A surface crowded with carboxylates poses a chemical problem: a binder must replace the water it strips from those charges while also covering the nonpolar side chains between them. Such a site, built from strands and loops, lay on CcmA from Saccharospirillaceae, the ATPase component of an ABC transporter involved in cytochrome c biogenesis. The binder was an antibody Fv.

Target sequence: MPELLKAADLFCERDERILFADLSFAVDQGEILHIQGANGAGKTTLLRRLVGLSWVVEGNVTWHAPVADGDALDGNRFWYLAHRPAVTLLQTPLENLAFAMALHNQVLAPEALWQALSTVGLRGYEDVPAHSLSAGQQRRVSLARLYLDLPEVRLWLLDEPFTALDASAVNQLEQRIVSFAEQGGTVIMTSHHGLHHAAVRPLHIGAPL

Starting Fv: VH: QVQLQESGPGLVKPSETLSLTCTVSGFPVDEWKWHWVRQAPGKGLEWLGVIGPGGKTEYNTPFTSRLTISVDTSKNQFSLKLSSVTAADTAVYYCARQKSSDFDHWGQGTLVTVSS VL: EIVLTQSPDFQSVTPKEKVTITCRASQSVRHKLHWYQQKPDQSPKLLIKHGIILESGIPSRFSGSGSGTDFTLTINSLEAEDAATYYCQQTLEYPWTFGQGTKLEIK

A model of the two together, with the target as the first chain:
Amino acid sequence: MPELLKAADLFCERDERILFADLSFAVDQGEILHIQGANGAGKTTLLRRLVGLSWVVEGNVTWHAPVADGDALDGNRFWYLAHRPAVTLLQTPLENLAFAMALHNQVLAPEALWQALSTVGLRGYEDVPAHSLSAGQQRRVSLARLYLDLPEVRLWLLDEPFTALDASAVNQLEQRIVSFAEQGGTVIMTSHHGLHHAAVRPLHIGAPL
Amino acid sequence: QVQLQESGPGLVKPSETLSLTCTVSGFPVDEWKWHWVRQAPGKGLEWLGVIGPGGKTEYNTPFTSRLTISVDTSKNQFSLKLSSVTAADTAVYYCARQKSSDFDHWGQGTLVTVSS
Amino acid sequence: EIVLTQSPDFQSVTPKEKVTITCRASQSVRHKLHWYQQKPDQSPKLLIKHGIILESGIPSRFSGSGSGTDFTLTINSLEAEDAATYYCQQTLEYPWTFGQGTKLEIK
């Protein structure tokens, strides 16, 4: 599979402690990279660096087609799901999902949006403002986009996506991640939950012992 | 594998422009940061400047008026021009690749003598 | 500009002995300090990066310690090939600067 990402010589320091150094890796299309390490080892910080939202991590990050736009990720080619849900609390789940689609220059039939929300367990909540939902339901609002058929989205960057999900929802998301990768999609994720699949590749981070 | 090689005239007359080229193999020149460092005979290392992606440069303070660092992506090279040279500019000139912030690859160096 | 002061400037040492070279920065450089070895008529060679991390391919007799303002390069059992000049470098802020160098010779 063609290389999608090359990270070289990444270095991160926080409070005069080295979180990781000399960190190099590549990710091919269709792989699932599972970033592992102790809490505080810099997993979220690394993920935010790869997205381009944080530059505290030094070193080179090079993205390639089809997700690259010059030196950076093309905003229309990926989903980034942060540890805290990026949910607009004054909007409904349907409005949140529709705005995410609009930001990616995509328009889908309303039935596709409703089906994605139903799939994540938000049937009947499509028109309820997100601030009225539980924390678990708010997370499901952000996850719903992963169940849309968007051929141009080839990359998912997921920070602790299984948090606040019950066993059924975890299993469903696992199957969706695996299906996406089998179709040539690429996933980079942090998680305490392991995936057992041939395309999964672990990346351990942390200071050398 | 990354390899760096300096090239250019070994002798430059006072008041003229010192011009050197570093040829890079193994990495695209437009994806990394590249440095020039010099060392006068019997002396220590002196950082001159850097060029990075997008052609962004930073120069050591004494050289800001005389130094130009540039990139030629078609030849995978970066270059140094130092104008108005004097005998004090006689040195071995090194090019180097910046990894994180450390210089993990250096050229072999080229001696430039400024003499009439 | 951050000034790096190495100690000693020069040291004549016996093989198999432990050698310690220090680098003191005029202000904190956190872990943005690197050590280089330069043998006569050769380019500098990276030994230690970020104060404490041994570069790949460098013998384990070399080690680095410190952060902030005080850094130490240690050679635990000196070998004849270690005769060289050693430089520290800070990369926290421009202009990047080197220490004045420490020359090691074999007795």

All complexes were modeled, and the binding outcomes were predicted from them rather than measured. The prefixes H: and L: mark the binder's heavy and light chains, and target residues have no prefix. Numbering is sequential along each chain.

In the starting model, H:K99 formed salt bridges with D9 and D22, L:K49 with D22, and L:K32 with E58. H:W32 rested against N60, L:H50 against F11, L:I52 against I18, and L:H31 against E13, E16 and I18. Each candidate was compared with the parent sequence, the best design up to that point.

## Candidate 1: arginine in CDR-H3

The binding outlook for H:S100R was strongly negative. The serine had only grazed F11 and E58, and with arginine the complex could not be modeled reliably. Despite the nearby acid, so long a side chain may have lacked room. The swap was discarded.

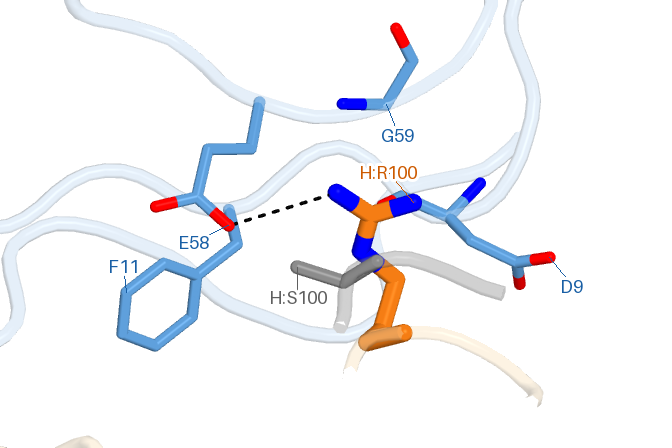
H:S100R is shown with the old side chain in gray, the new one in orange, and target residues D9, F11, E58 and G59 in blue. Dashes in these pictures mark polar contacts in a single prediction; the text counts only contacts that most of the models share.

## Candidate 2: threonine in CDR-H3

After H:S100T, the predicted affinity was about the same. Threonine kept the hydroxyl and added a methyl group, turning a glancing contact with F11 into packing. This brought no evident benefit, and serine stayed.

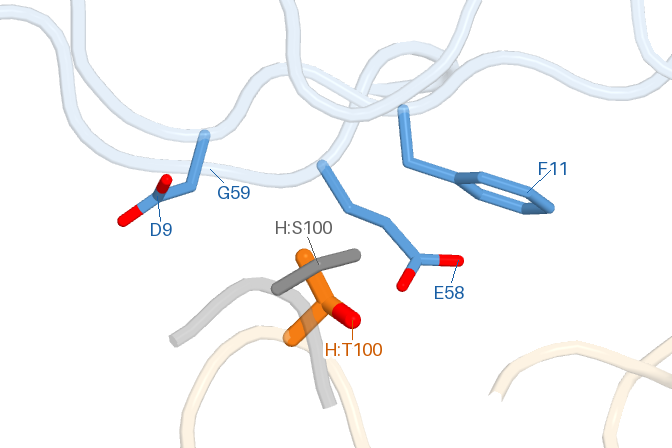
H:S100T is shown with target residues D9, F11, E58 and G59.

## Candidate 3: serine at the base of CDR-H3

Adding H:R97S to the binder was expected to weaken binding. The arginine had made only marginal contact with D9, yet the serine variant had no dependable placement on the target. That contact hardly explained the loss, although arginine may have supported the loop's shape or supplied useful positive charge. It was retained.

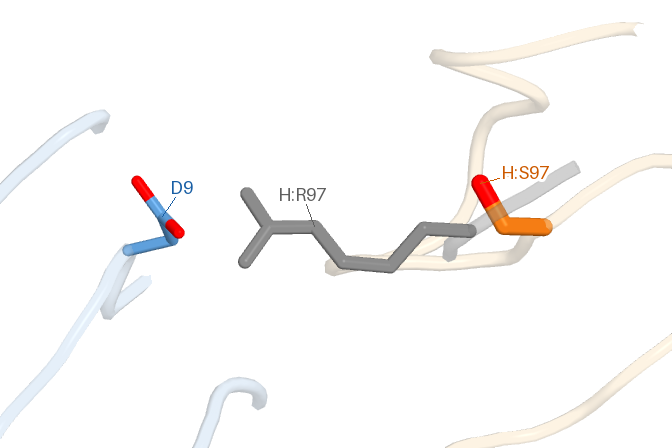
H:R97S appears beside target residue D9.

## Candidate 4: asparagine in CDR-H3

For H:S100N, the binding outlook was likely neutral. Where serine had brushed the surface, asparagine packed against F11 and hydrogen-bonded to the D9 backbone, while L:I53 gained contact with I18. The cost of desolvating an amide may have offset these gains. The parent sequence was unchanged.

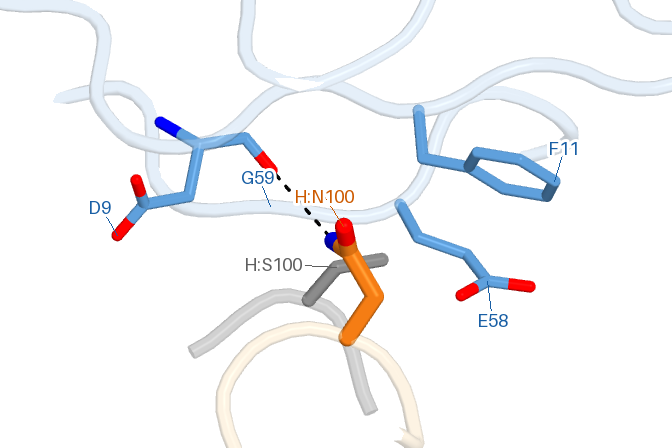
H:S100N is drawn with target residues D9, F11, E58 and G59.

## Candidate 5: valine in CDR-L1

After L:S28V, the computed affinity was essentially unchanged. Serine and valine both merely skimmed E16, suggesting a peripheral position where polarity mattered little. L:I53 again settled against I18 without a net benefit, and the swap was not kept.

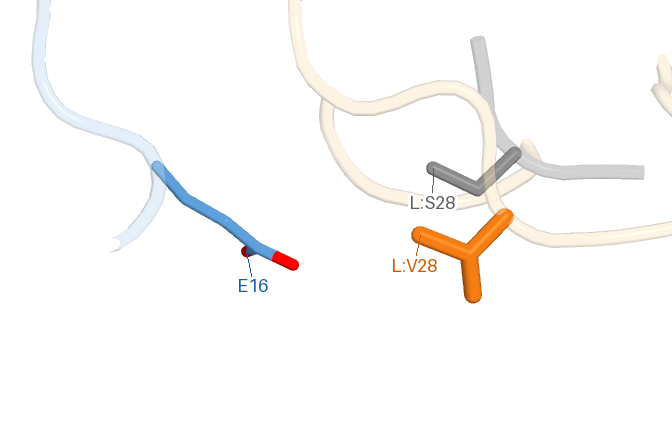
L:S28V appears beside target residue E16.

## Candidate 6: asparagine in CDR-L1

Introducing L:H31N was predicted to make binding much weaker. Histidine had hydrogen-bonded to E13 and lain against E13, E16 and I18, whereas asparagine yielded no trustworthy complex. Because an amide can also form hydrogen bonds, the likelier deficit was the ring's broad packing surface. The swap was rejected.

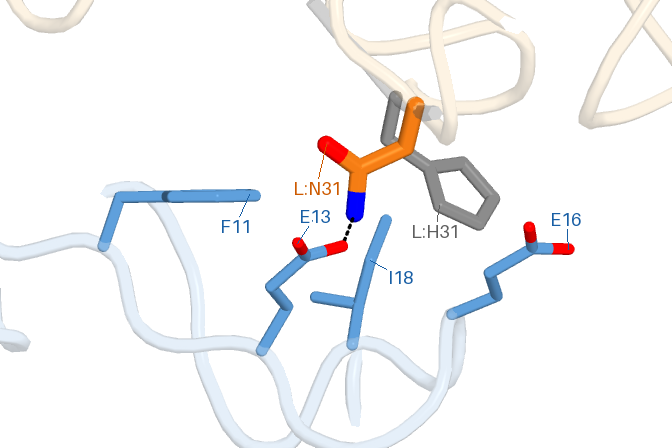
L:H31N is shown with target residues F11, E13, E16 and I18.

## Candidate 7: methionine in CDR-L2

The binding outlook for L:H50M was likely negative. The histidine ring had rested on F11, and with methionine the binder's position became uncertain. A flexible thioether was perhaps a poor substitute for a flat, polar ring, and histidine remained.

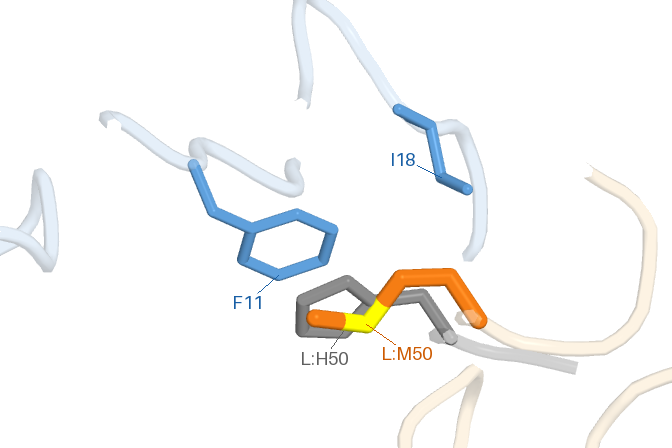
L:H50M is drawn with target residues F11 and I18.

## Candidate 8: isoleucine in CDR-L2

After L:H50I, the predicted affinity was far lower. Histidine's contact with F11 again gave way to a complex too uncertain to interpret. Taken with methionine, this suggested that hydrophobicity alone could not serve here, and isoleucine's branching may have fitted especially poorly. The parent sequence stood.

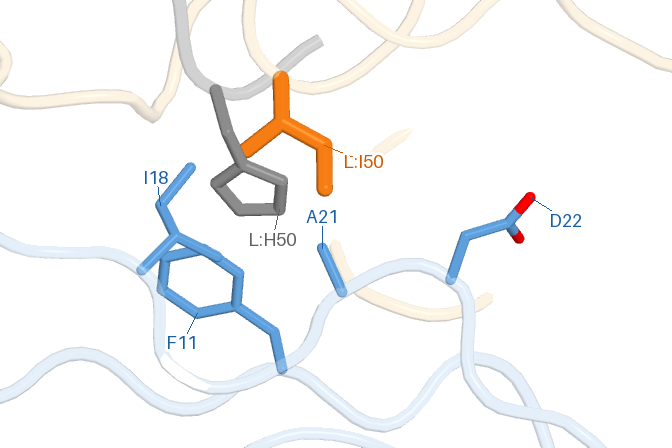
L:H50I is shown with target residues F11, I18, A21 and D22.

## Candidate 9: arginine in CDR-L1

Adding L:K32R was expected to make binding tighter. Lysine had paired with E58 alone. Arginine formed salt bridges with both E13 and E58, hydrogen-bonded to the V56 backbone, and packed against F11 and E58. Since the charge was unchanged, the gain probably came from the planar guanidinium group, which can donate hydrogen bonds in several directions. This candidate became the parent sequence.

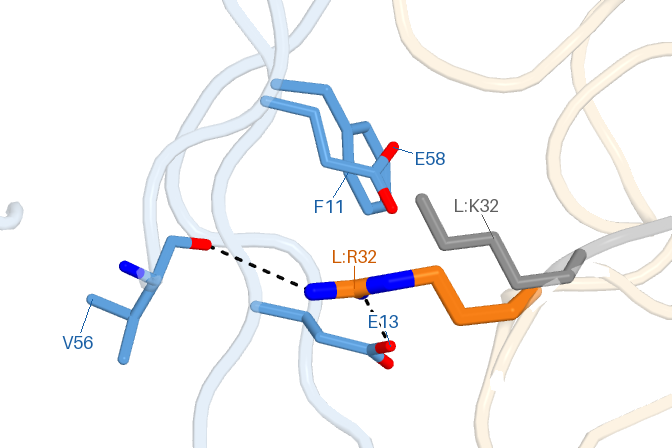
L:K32R appears among target residues F11, E13, V56 and E58.

## Candidate 10: asparagine farther along CDR-H3

For H:S101N, the binding outlook was likely negative. Both serine and asparagine hydrogen-bonded to E58, but the swap cost the packing of L:R32 against E58 and of H:W32 against A8, both present in the new parent sequence. The larger side chain may have kept its own bond by nudging the interface apart elsewhere. Serine was retained.

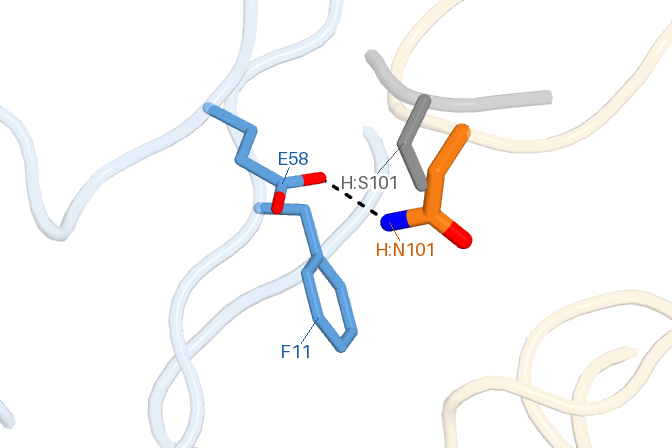
H:S101N is drawn with target residues F11 and E58.

## Candidate 11: tyrosine for tryptophan in CDR-H1

After H:W32Y, the modeled affinity was higher. Tryptophan had covered A8 and N60, and tyrosine kept only the N60 contact. However, new hydrogen bonds joined the H:K99 backbone to N60 and H:S100 to the D9 backbone. The smaller ring plausibly let CDR-H3 sit closer to the target's strands. The swap joined L:K32R in the parent sequence.

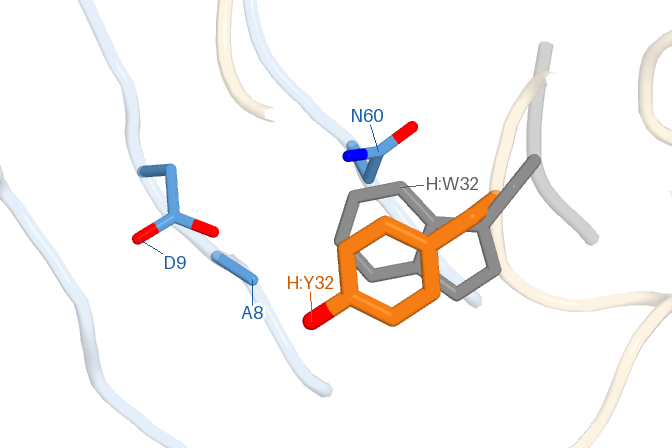
H:W32Y is shown with target residues A8, D9 and N60.

## Candidate 12: tyrosine for glutamate in CDR-H1

Introducing H:E31Y was predicted to weaken binding greatly. Glutamate had lightly touched K6, N60, T62 and H64. Tyrosine packed against T62 and H64, but elsewhere L:H50 lost a hydrogen bond to E58. Removing a negative charge near K6, or shifting the binder with a bulky ring, may have outweighed the added packing. Glutamate stayed.

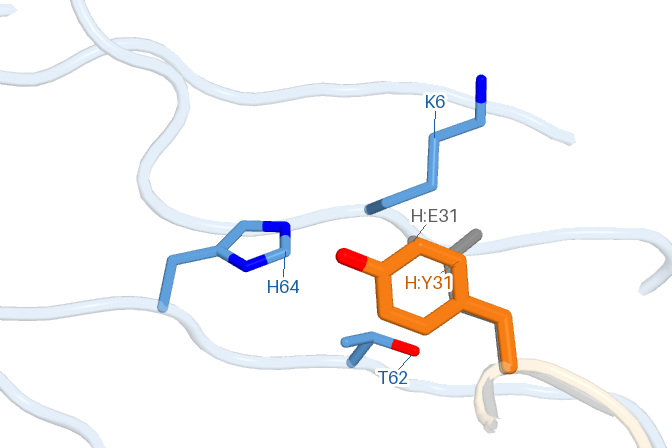
H:E31Y appears with target residues K6, T62 and H64.

## Candidate 13: aspartate in CDR-H1

The binding outlook for H:Y32D was strongly negative. Aspartate scarcely reached N60, where tyrosine had packed. Hydrogen bonds also vanished between the H:K99 backbone and N60, H:S100 and the D9 backbone, and H:S101 and E58. Smaller was evidently not always better: the position seemed to need a ring, and a carboxylate may also have been repelled by the acidic surface. The swap was discarded.

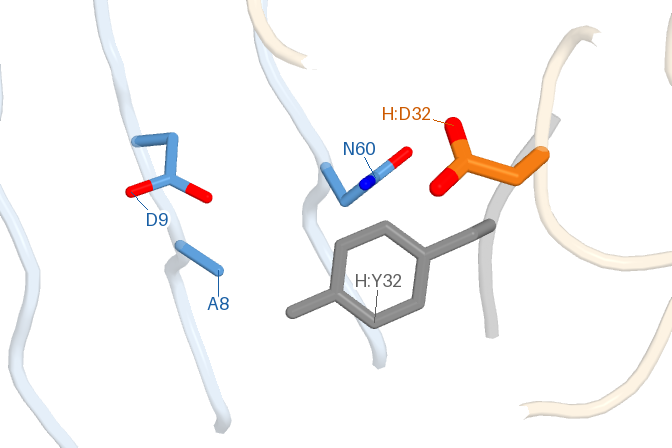
H:Y32D is drawn with target residues A8, D9 and N60.

## Candidate 14: phenylalanine in CDR-L1

After L:H31F, the predicted affinity was higher. Phenylalanine gave up histidine's side-chain hydrogen bond to E13 but preserved the bond from its own backbone. It still lay against E13, E16 and I18, and now reached R17 too. Read alongside L:H31N, this implied that aromatic surface mattered more here than side-chain polarity. The swap was kept.

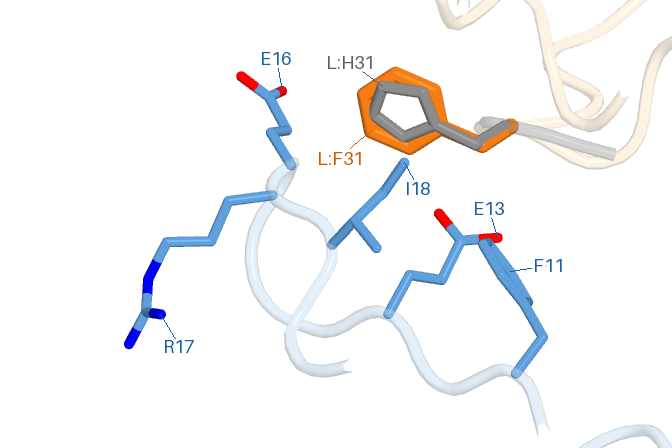
L:H31F is shown with target residues F11, E13, E16, R17 and I18.

## What the predictions favored

The best design, candidate 14, combined L:K32R, H:W32Y and L:H31F. It ranked far above the start in predicted binding, although its interface was modeled with only moderate confidence.

Final Fv: VH: QVQLQESGPGLVKPSETLSLTCTVSGFPVDEYKWHWVRQAPGKGLEWLGVIGPGGKTEYNTPFTSRLTISVDTSKNQFSLKLSSVTAADTAVYYCARQKSSDFDHWGQGTLVTVSS VL: EIVLTQSPDFQSVTPKEKVTITCRASQSVRFRLHWYQQKPDQSPKLLIKHGIILESGIPSRFSGSGSGTDFTLTINSLEAEDAATYYCQQTLEYPWTFGQGTKLEIK

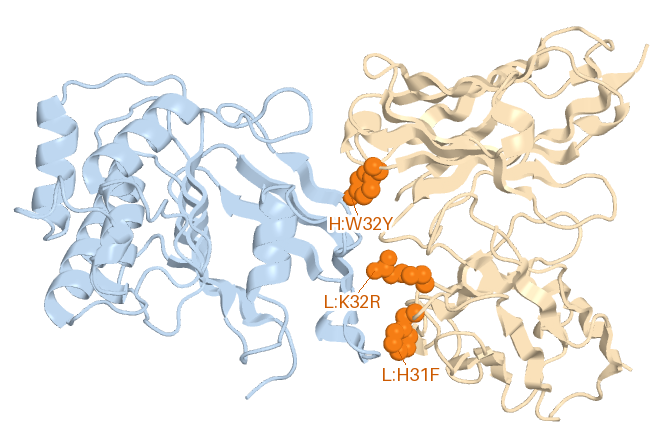
The whole final complex is shown with the target in pale blue, the binder in pale orange, and the side chains that differ from the start as orange spheres.

On the light chain, the predictions favored positive charges facing the target's acids, with rings supplying the packing. L:R32 bridged E13 and E58, supported in the model by L:R30 at E13 and the framework residue L:K49 at D22. L:F31 covered E13 and the stretch from E16 to I18, while L:I52 also met I18. L:H50 combined ring contact at F11 with a hydrogen bond to E58.

On the heavy chain, they favored a medium-sized aromatic, H:Y32, against N60, and an acid, H:E31, which paired with K6 in the final model. H:K99 lay against D9, while small polar side chains at H:S100 and H:S101 bonded to the D9 backbone and E58, respectively.

The changes to avoid were replacing the rings at L:F31, L:H50 or H:Y32 with nonaromatic side chains, trading H:R97 for serine or H:E31 for tyrosine, and enlarging H:S100 to arginine or H:S101 to asparagine. Extra charge or local contact did not by itself improve predicted binding, so each side chain had to be judged by its effect on the whole interface.